The target was a metallophosphoesterase from Devosia.

Target sequence: MLIPKFTFASAASVFFTGDTHFGHGSQAKRRGYDDLDEHDNLLIHNWNREVPANGVVFHVGDFAWKTVPQERLEKIFRRLNGKKYLVLGNHDNKAVADLPWAGVDHRMIVQVGSGEDQHEFLLDHYGGRVWYNSHNGVRQLYGHSHNELPSTTAACDVGVDGWMLQPITIADVLAVQREAKITMREVQDLVPGGPRNG

Starting nanobody, numbered sequentially along the chain: QVQLQESGGGLVQAGGSLRLSCAVSGSLSSILSVGWYRQAPGKQREFVASIDYRDRTQYRDSVKGRFTISRDNAKNTVYLQMNSLKPEDTAVYYCNAFPFTAIVFGGGGGYWGQGTQVTVSS

In silico complex, binder last:
């Protein structure tokens, strides 16, 4: 199957997120919320604070918990700003996949900008060691690990757990890349063959 | 490696104020976000407030309007200004820092401080 590709002239209109887990009681508790409605409303507030009504959001999977009633799921979806795309995660059941996403697939390619400001991303729920054109500058954006698989210079966990429960921008991804390059240099400078720090 | 040290806790009467500090070792510029959490005896740890590298903030509903989170990159410190304190704010307060990358130490949950006690008497 071909990987669907989406092209945008402006990086300012494109947002990434993942692992929202709407309606997931135990995930809410791990995030410090004993009230599930407060948790879900915070996720919606953060999404709408960052994403304007005309924005485009790519969600890398695990949108909502499998037992969330369909009426609640549809209400949450309608409250979220922007044109929304879904990269399927392991917890995205039929009810989630059938929401009015602008597109649903197991992987997506997103290209933004032009010239020297052009960026290309492979979106996958799972972080891989090798991916489409990884050797040619295509960055991987992933979720699933809830920030347990660290971002690198070429791969970024875009799930909400690493980002104060909010969607992120391409500028946020690039900031991670810059910091990862600095960290890798510092590790290499400490000792030959020593453990990585930082 | 990120180390965190909370300070500024203590005993205060209801209606009073305290300012908590979270000193971050190394450079705060390598830290994506810092959050404050609290845990009262017999309760689960709960979110209080957070701030990220772009000064985006969020607050638990019960503290919004009374607490203010801020950061000072020059001092590598994040502050929680707590006003109009109530007995239900009594807890051990922890700061939590998420680096941009957690290449070492499995850092998916970030780094935690040891905590500072806040006690609000009625």
């Amino acid at each position: 199957m071909l990987i669907p590709k989406f092209t945008f002239a402006s990086a300012a209109s494109v947002f990434f997120t993942g692992d929202t887990h709407f309606g997931h009681g135990s995930q809410a508790k791990r995030r410090g919320y004993d009230d599930l409605d407060e948790h879900d409303n915070l996720l919606i507030h953060n999404w709408n604070r960052e994403v304007p009504a005309n924005g485009v959001v790519f969600h890398v999977g695990d949108f909502a918990w499998k037992t969330v009633p369909q009426e609640r799921l549809e209400k949450i979806f309608r409250r979220l700003n922007g044109k929304k795309y879904l990269v399927l995660g392991n917890h995205d059941n039929k009810a989630v996949a059938d929401l009015p996403w602008a597109g649903v697939d197991h992987r997506m390619i997103v290209q933004v900008g032009s010239g020297e400001d052009q960026h290309e991303f492979l979106l996958d729920h799972y972080g891989g060691r090798v991916w489409y054109n990884s050797h040619n500058g295509v960055r991987q954006l992933y979720g699933h690990s809830h920030n347990e698989l660290p971002s690198t210079t070429a791969a970024c966990d875009v799930g909400v757990d690493g980002w104060m429960l909010q969607p992120i921008t391409i500028a946020d991804v690039l900031a991670v890349q810059r910091e990862a390059k600095i960290t890798m240099r510092e590790v290499q400078d400490l000792v030959p063959g020593g453990p990585r720090n930082g | 490696q990120v180390q965190l040290q909370e300070s500024g806790g203590g005993l205060v009467q209801a209606g009073g104020s305290l300012r908590l500090s979270c000193a971050v070792s190394g450079s705060l510029s390598s830290i994506l976000s810092v959050g404050w959490y609290r845990q009262a005896p017999g309760k689960q740890r709960e979110f209080v407030a957070s701030i990220d590298y772009r000064d985006r903030t969020q607050y638990r509903d019960s503290v919004k309007g009374r607490f203010t989170i801020s950061r000072d990159n020059a001092k590598n410190t994040v502050y929680l200004q707590m006003n109009s304190l109530k007995p239900e704010d009594t807890a051990v307060y922890y700061c939590n820092a998420f680096p941009f990358t957690a290449i070492v130490f499995g850092g998916g949950g970030g780094y935690w401080g040891q905590g500072t006690q806040v006690t609000v008497s009625s």

Nothing was measured in the lab; all structures and effects on binding are computed predictions.

## R56N and A102E

For the R56N/A102E variant, the predicted strength of binding shrank sharply. In the parent, CDR2 Arg56 formed salt bridges with the target's Glu50 and Asp172, while CDR3 Ala102 had no stable contact. The variant could not be placed reliably on the target, so neither substitution could be singled out.

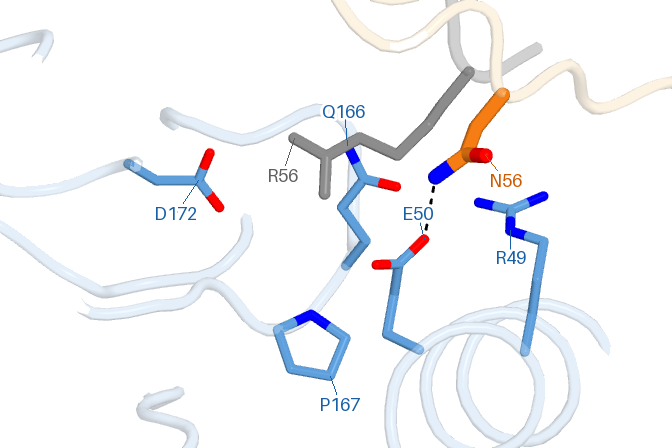
R56N near the target's Arg49, Glu50, Gln166 and Asp172, with the old side chain gray, the new one orange and target residues blue. Dashes in these pictures mark polar contacts in a single prediction; some don't hold up in repeat predictions, and the text doesn't count them.

## F98L and A102N

F98L with A102N in CDR3 was a probable improvement in binding. Phe98 had rested on the target's Gly162, whereas Leu98 only grazed Asn147 and Asp161. Asn102 reached the target's Pro150, and more of the loop engaged: Ile103 met Lys181, Phe105 met Leu149, and Gly106 hydrogen-bonded backbone to backbone with Glu148. The pair may have let CDR3 settle closer, and this variant became the parent.

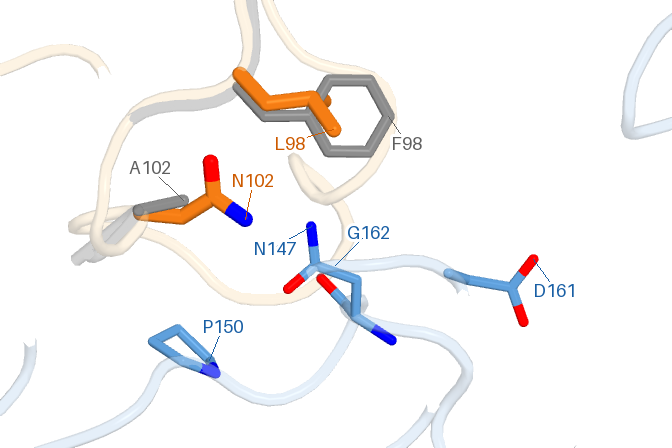
F98L and A102N with the target's Asn147, Pro150, Asp161 and Gly162.

## L32Y and R56H

Relative to the parent, L32Y with R56H greatly weakened the modelled association. In CDR1, Tyr32 kept leucine's contact with the target's Trp163 and added a hydrogen bond to Gln166. His56 replaced arginine's salt bridges with a hydrogen bond to the target's Glu50. The binder shifted, its Ser33 leaving Met164 and its framework Phe47 losing a backbone bond to Gly32. Either substitution could have displaced it.

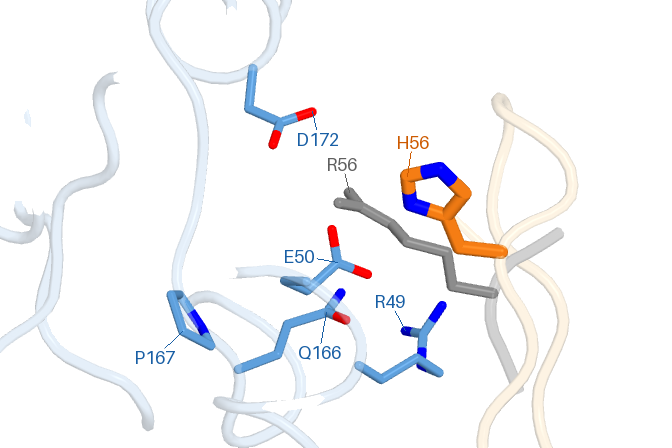
R56H with the target's Arg49, Glu50, Gln166 and Asp172.

## S50F and F100H

For the S50F/F100H variant, computed binding strength fell steeply. CDR2 Ser50 had sat against the target's Met164, and CDR3 Phe100 against helix residues Ala175, Val176 and Glu179. No dependable pose emerged. Phenylalanine may have been too bulky beside Met164, but histidine's share was unknown.

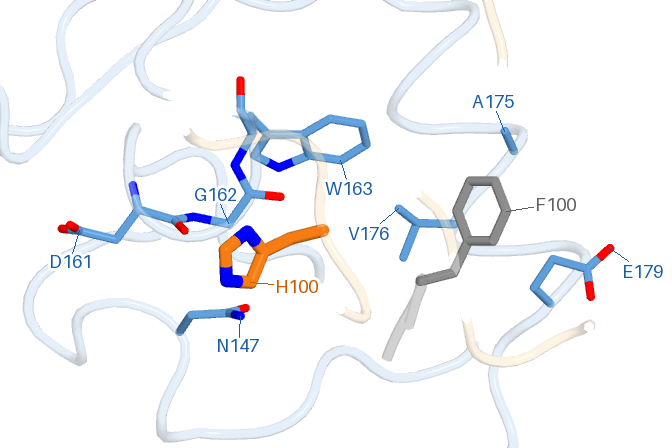
F100H laid onto the parent's pose, near the target's Trp163, Ala175, Val176 and Glu179.

## R56E and V104I

R56E with V104I was a probable major impairment to binding. Glu56 lost arginine's salt bridges and only brushed the target's Arg49 and Met164. CDR3 Ile104 reached the target's Thr183, where valine had skimmed Glu148 and Pro150, but the binder's Ile103 left Lys181. Repulsion between Glu56 and the target's Glu50 and Asp172 plausibly contributed.

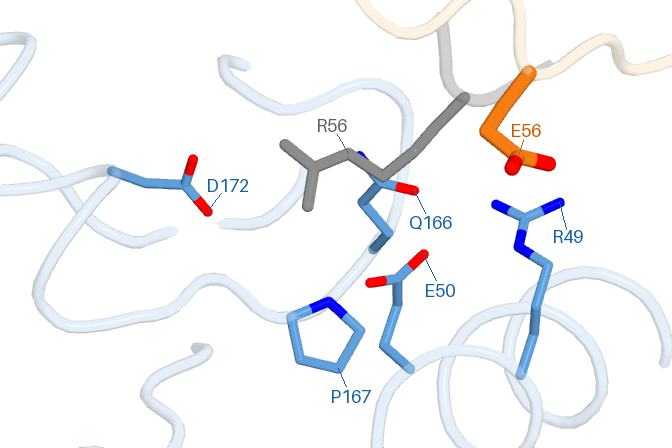
R56E with the target's Arg49, Glu50, Gln166 and Asp172.

## D52Y and G107S

Compared with the parent, D52Y with G107S weakened the predicted association considerably. CDR2 Asp52 had touched the target's Met164 and hydrogen-bonded to Gln166; tyrosine reached Trp163 and Asp172 instead. The binder's Arg56 lost Asp172 and lay near the like-charged Arg49. CDR3 Ser107 lacked glycine's backbone bond to the target's Glu148. Added bulk may have disturbed either loop.

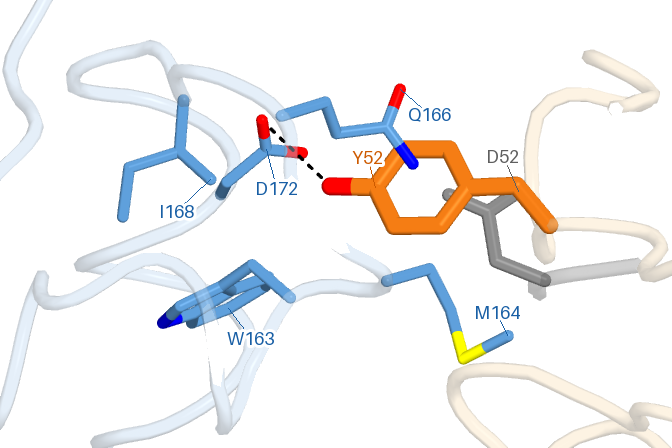
D52Y with the target's Trp163, Met164, Gln166 and Asp172.

## Y53R and F100Y

For the Y53R/F100Y variant, expected binding strength dropped a long way. CDR2 Tyr53 had hydrogen-bonded to the target's Asp172 and leaned on Ala175, but arginine found no lasting partner despite the nearby acid. Tyr100 kept phenylalanine's contacts and added the target's Trp163. Salt bridges from the binder's Arg56 and Arg60 to Asp172 and Glu38, respectively, disappeared. The contacts pointed to Y53R without isolating it.

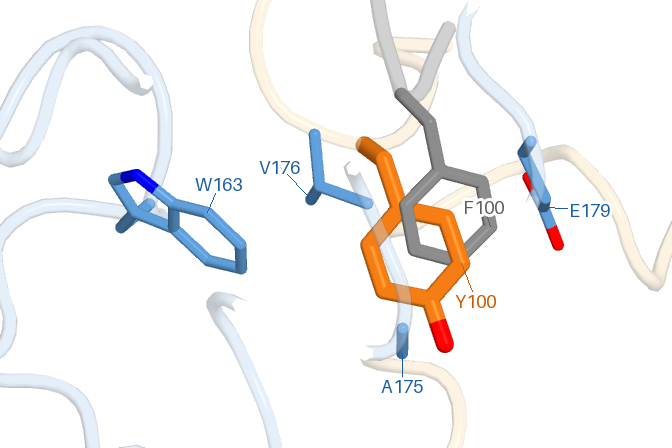
F100Y with the target's Trp163, Ala175, Val176 and Glu179.

## S33M

S33M alone was a probable severe impairment to binding. CDR1 Ser33 had lain against the target's Met164, and with methionine there the complex could not be modelled with confidence. The likeliest reading was that a long side chain did not fit.

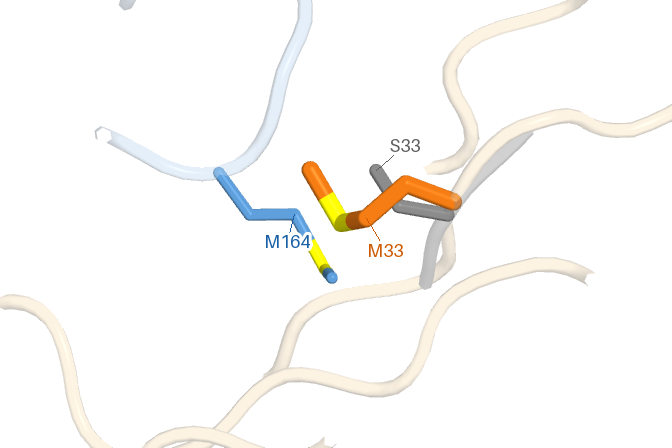
S33M beside the target's Met164.

## Y53P and F105M

Relative to the parent, Y53P with F105M greatly weakened the computed association. Pro53, with no hydrogen-bond donor, lost tyrosine's hold on the target's Asp172 and Ala175. CDR3 Met105 did not take over phenylalanine's seat on the target's Leu149 and Pro150, and the binder's Gly106 lost its backbone pairing with Glu148. Either ring may have been an anchor.

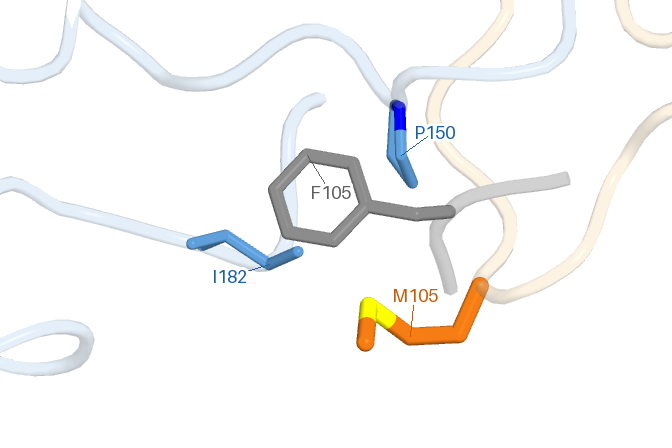
F105M with the target's Pro150 and Ile182, the parent laid onto the new pose.

## I51M

For the I51M variant, predicted binding strength held about level. Isoleucine and methionine at this CDR2 position both made only glancing contact with the target's Met164, which probably left little to gain or lose. The parent was kept.

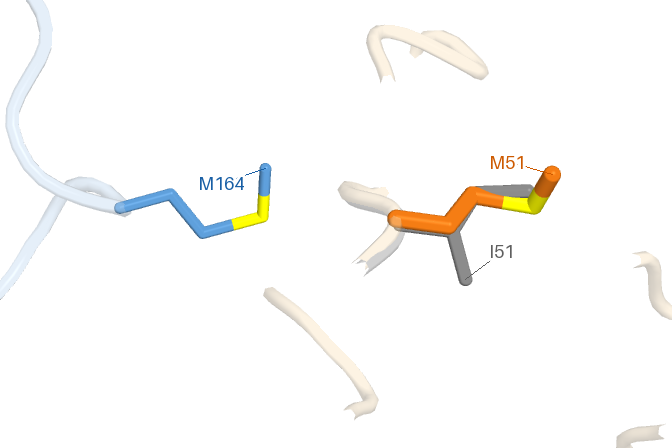
I51M beside the target's Met164.

## L32V

L32V was a probable improvement in binding. Valine kept leucine's contact with the target's Trp163, while the binder's Leu98 gained contact with Gly162 and its Phe100 with Trp163. The shorter side chain may have let CDR3 close in, consistent with the poor showing of the bulkier Tyr32 variant. This became the parent.

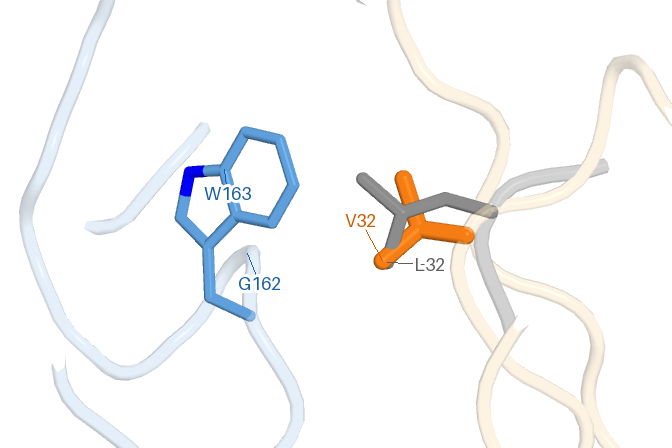
L32V with the target's Gly162 and Trp163.

## I51A

Against the new parent, I51A did not appreciably alter the modelled association. Alanine, like isoleucine, scarcely reached the target's Met164, again suggesting that this side chain mattered little to the interface. It was not carried forward.

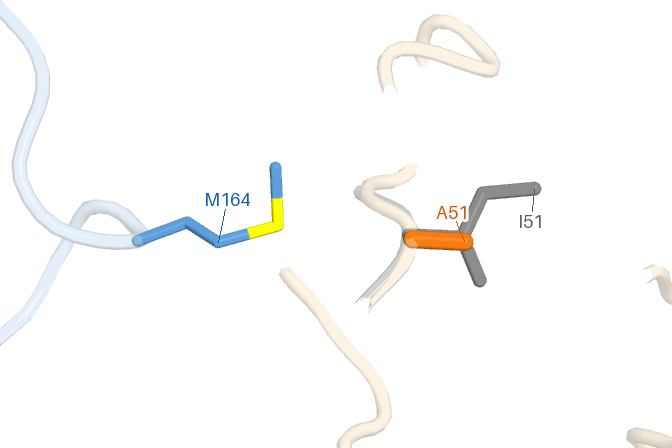
I51A beside the target's Met164.

## Y53W and G106E

For the Y53W/G106E variant, the expected strength of binding shrank. Trp53 lay against the target's Asp172 without tyrosine's hydrogen bond. CDR3 Glu106 lost glycine's backbone bonds to the target's Glu148, and the binder's Phe105 left Leu149. An acid facing another acid may have pushed the loop away, though the missing hydroxyl could also have mattered.

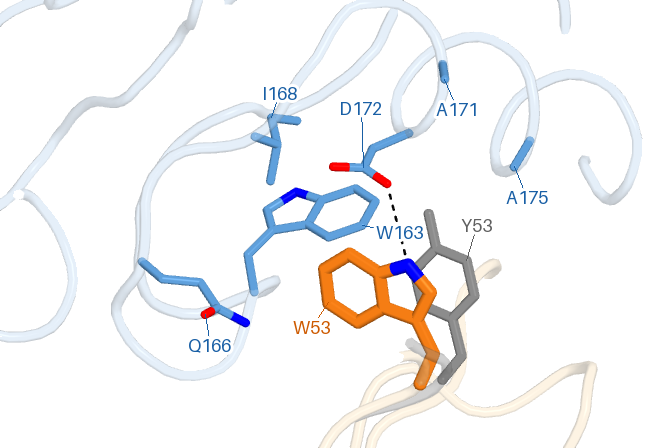
Y53W with the target's Trp163, Gln166, Asp172 and Ala175.

## Q58N and F100R

Q58N with F100R was a probable gain in binding. In CDR2, Asn58 kept glutamine's contact with the target's Leu42 but traded a hydrogen bond to the Met164 backbone for one to Arg49. Arg100 gave up the target's Trp163, stayed along Ala175, Val176 and Glu179, and added a salt bridge to Glu179. Arginine's long stem and charged tip seemed to suit this partly nonpolar, partly acidic helix, although neither substitution was tested alone.

The binder's Thr101 also gained contact with Val176 and Glu179, while its Arg60 lost the bridge to Glu38. This variant became the parent.

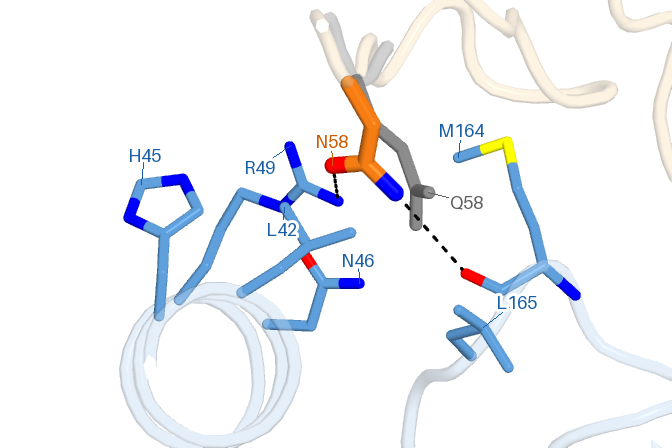
Q58N with the target's Leu42, Asn46, Arg49 and Met164.

## R56A and G109S

Relative to the parent, R56A with G109S left the predicted association about the same. Ala56 gave up arginine's contact with the target's Arg49 and its salt bridge to Glu50. CDR3 position 109 stayed at the fringe of the target's Glu148. Arg56 had already lost Asp172 in this parent, which may explain why it was dispensable here; the earlier losses could also have come from the particular replacements or their companion substitutions. The parent stood.

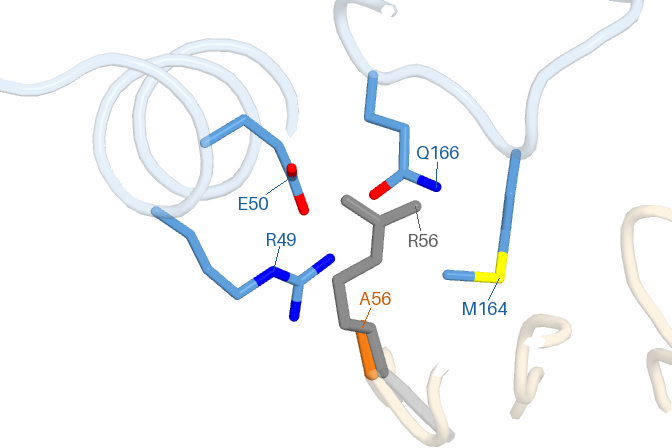
R56A with the target's Arg49, Glu50, Met164 and Gln166.

## T101S and I103V

For the T101S/I103V variant, computed binding strength persisted. In CDR3, Ser101 kept the target's Glu179 but lost threonine's contacts with Val176 and Ala180, and Val103 met Lys181 as isoleucine had. The trimmed methyl groups apparently contributed little, and the parent was retained.

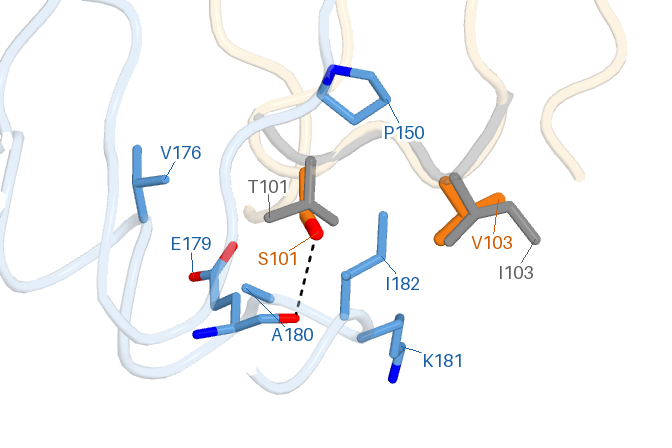
T101S and I103V with the target's Val176, Glu179, Ala180 and Lys181.

## I103Q and G108F

I103Q with G108F was a probable wash for binding. Gln103 exchanged contact with the target's Lys181 for hydrogen bonds to Asn147 and the Ser151 backbone. CDR3 Phe108 kept glycine's backbone bond to the target's Asn147, lost the one to Glu148 and reached Arg30. Gains and losses may have cancelled, and the parent stayed.

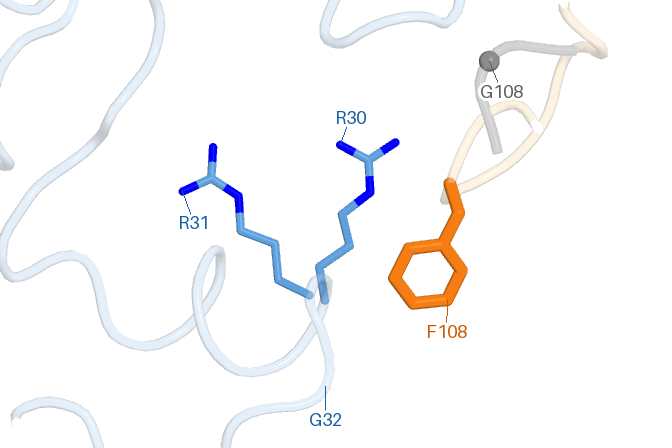
G108F with the target's Arg30, Arg31 and Gly32, the parent laid onto the new pose.

## The best design and what the predictions favor

The best design carried L32V, Q58N, F98L, F100R and A102N. It had a confidently modelled interface and was predicted to bind far better than the starting nanobody.

Final sequence: QVQLQESGGGLVQAGGSLRLSCAVSGSLSSIVSVGWYRQAPGKQREFVASIDYRDRTNYRDSVKGRFTISRDNAKNTVYLQMNSLKPEDTAVYYCNALPRTNIVFGGGGGYWGQGTQVTVSS

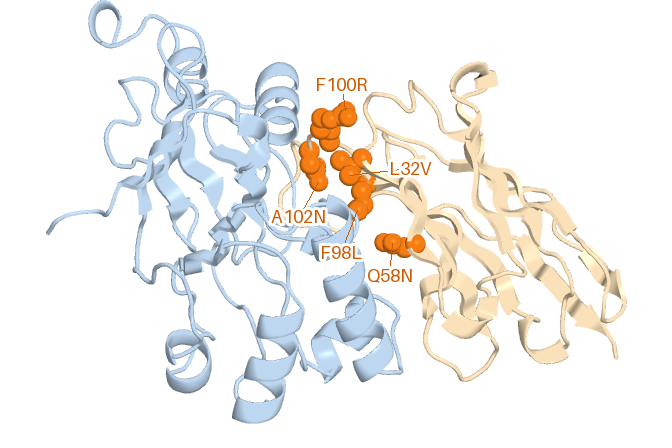
The final complex, with the target pale blue, the binder pale orange and side chains changed from the start as orange spheres.

Around the target's Trp163 and Met164, the predictions favored compact binder residues: valine at 32, serine at 33 and 50, and aspartate at 52, which also bonded to Gln166. Along the target's helices, they favored Tyr53 donating a hydrogen bond to Asp172, Arg100 pairing with Glu179, and Asn58 bonding to Arg49. The binder's Arg54 and Arg60 supplied salt bridges to Glu50 and Asp34 but were never varied.

On the target's loop from Asn147 to Pro150, the favored CDR3 offered Asn102, an aromatic Phe105 and backbone hydrogen bonds from Gly106 and Gly107, with Leu98 nearby on Gly162. Binder positions 51, 101, 103, 108 and 109 tolerated the changes tried, as did 56 when it became alanine.

The predictions argued against bulk facing Trp163 and Met164, acids facing the target's Glu50, Asp172 or Glu148, and loss of the Tyr53 hydroxyl. Most of these preferences came from paired substitutions; the benefit of Val32 and the cost of Met33 were the ones shown in isolation.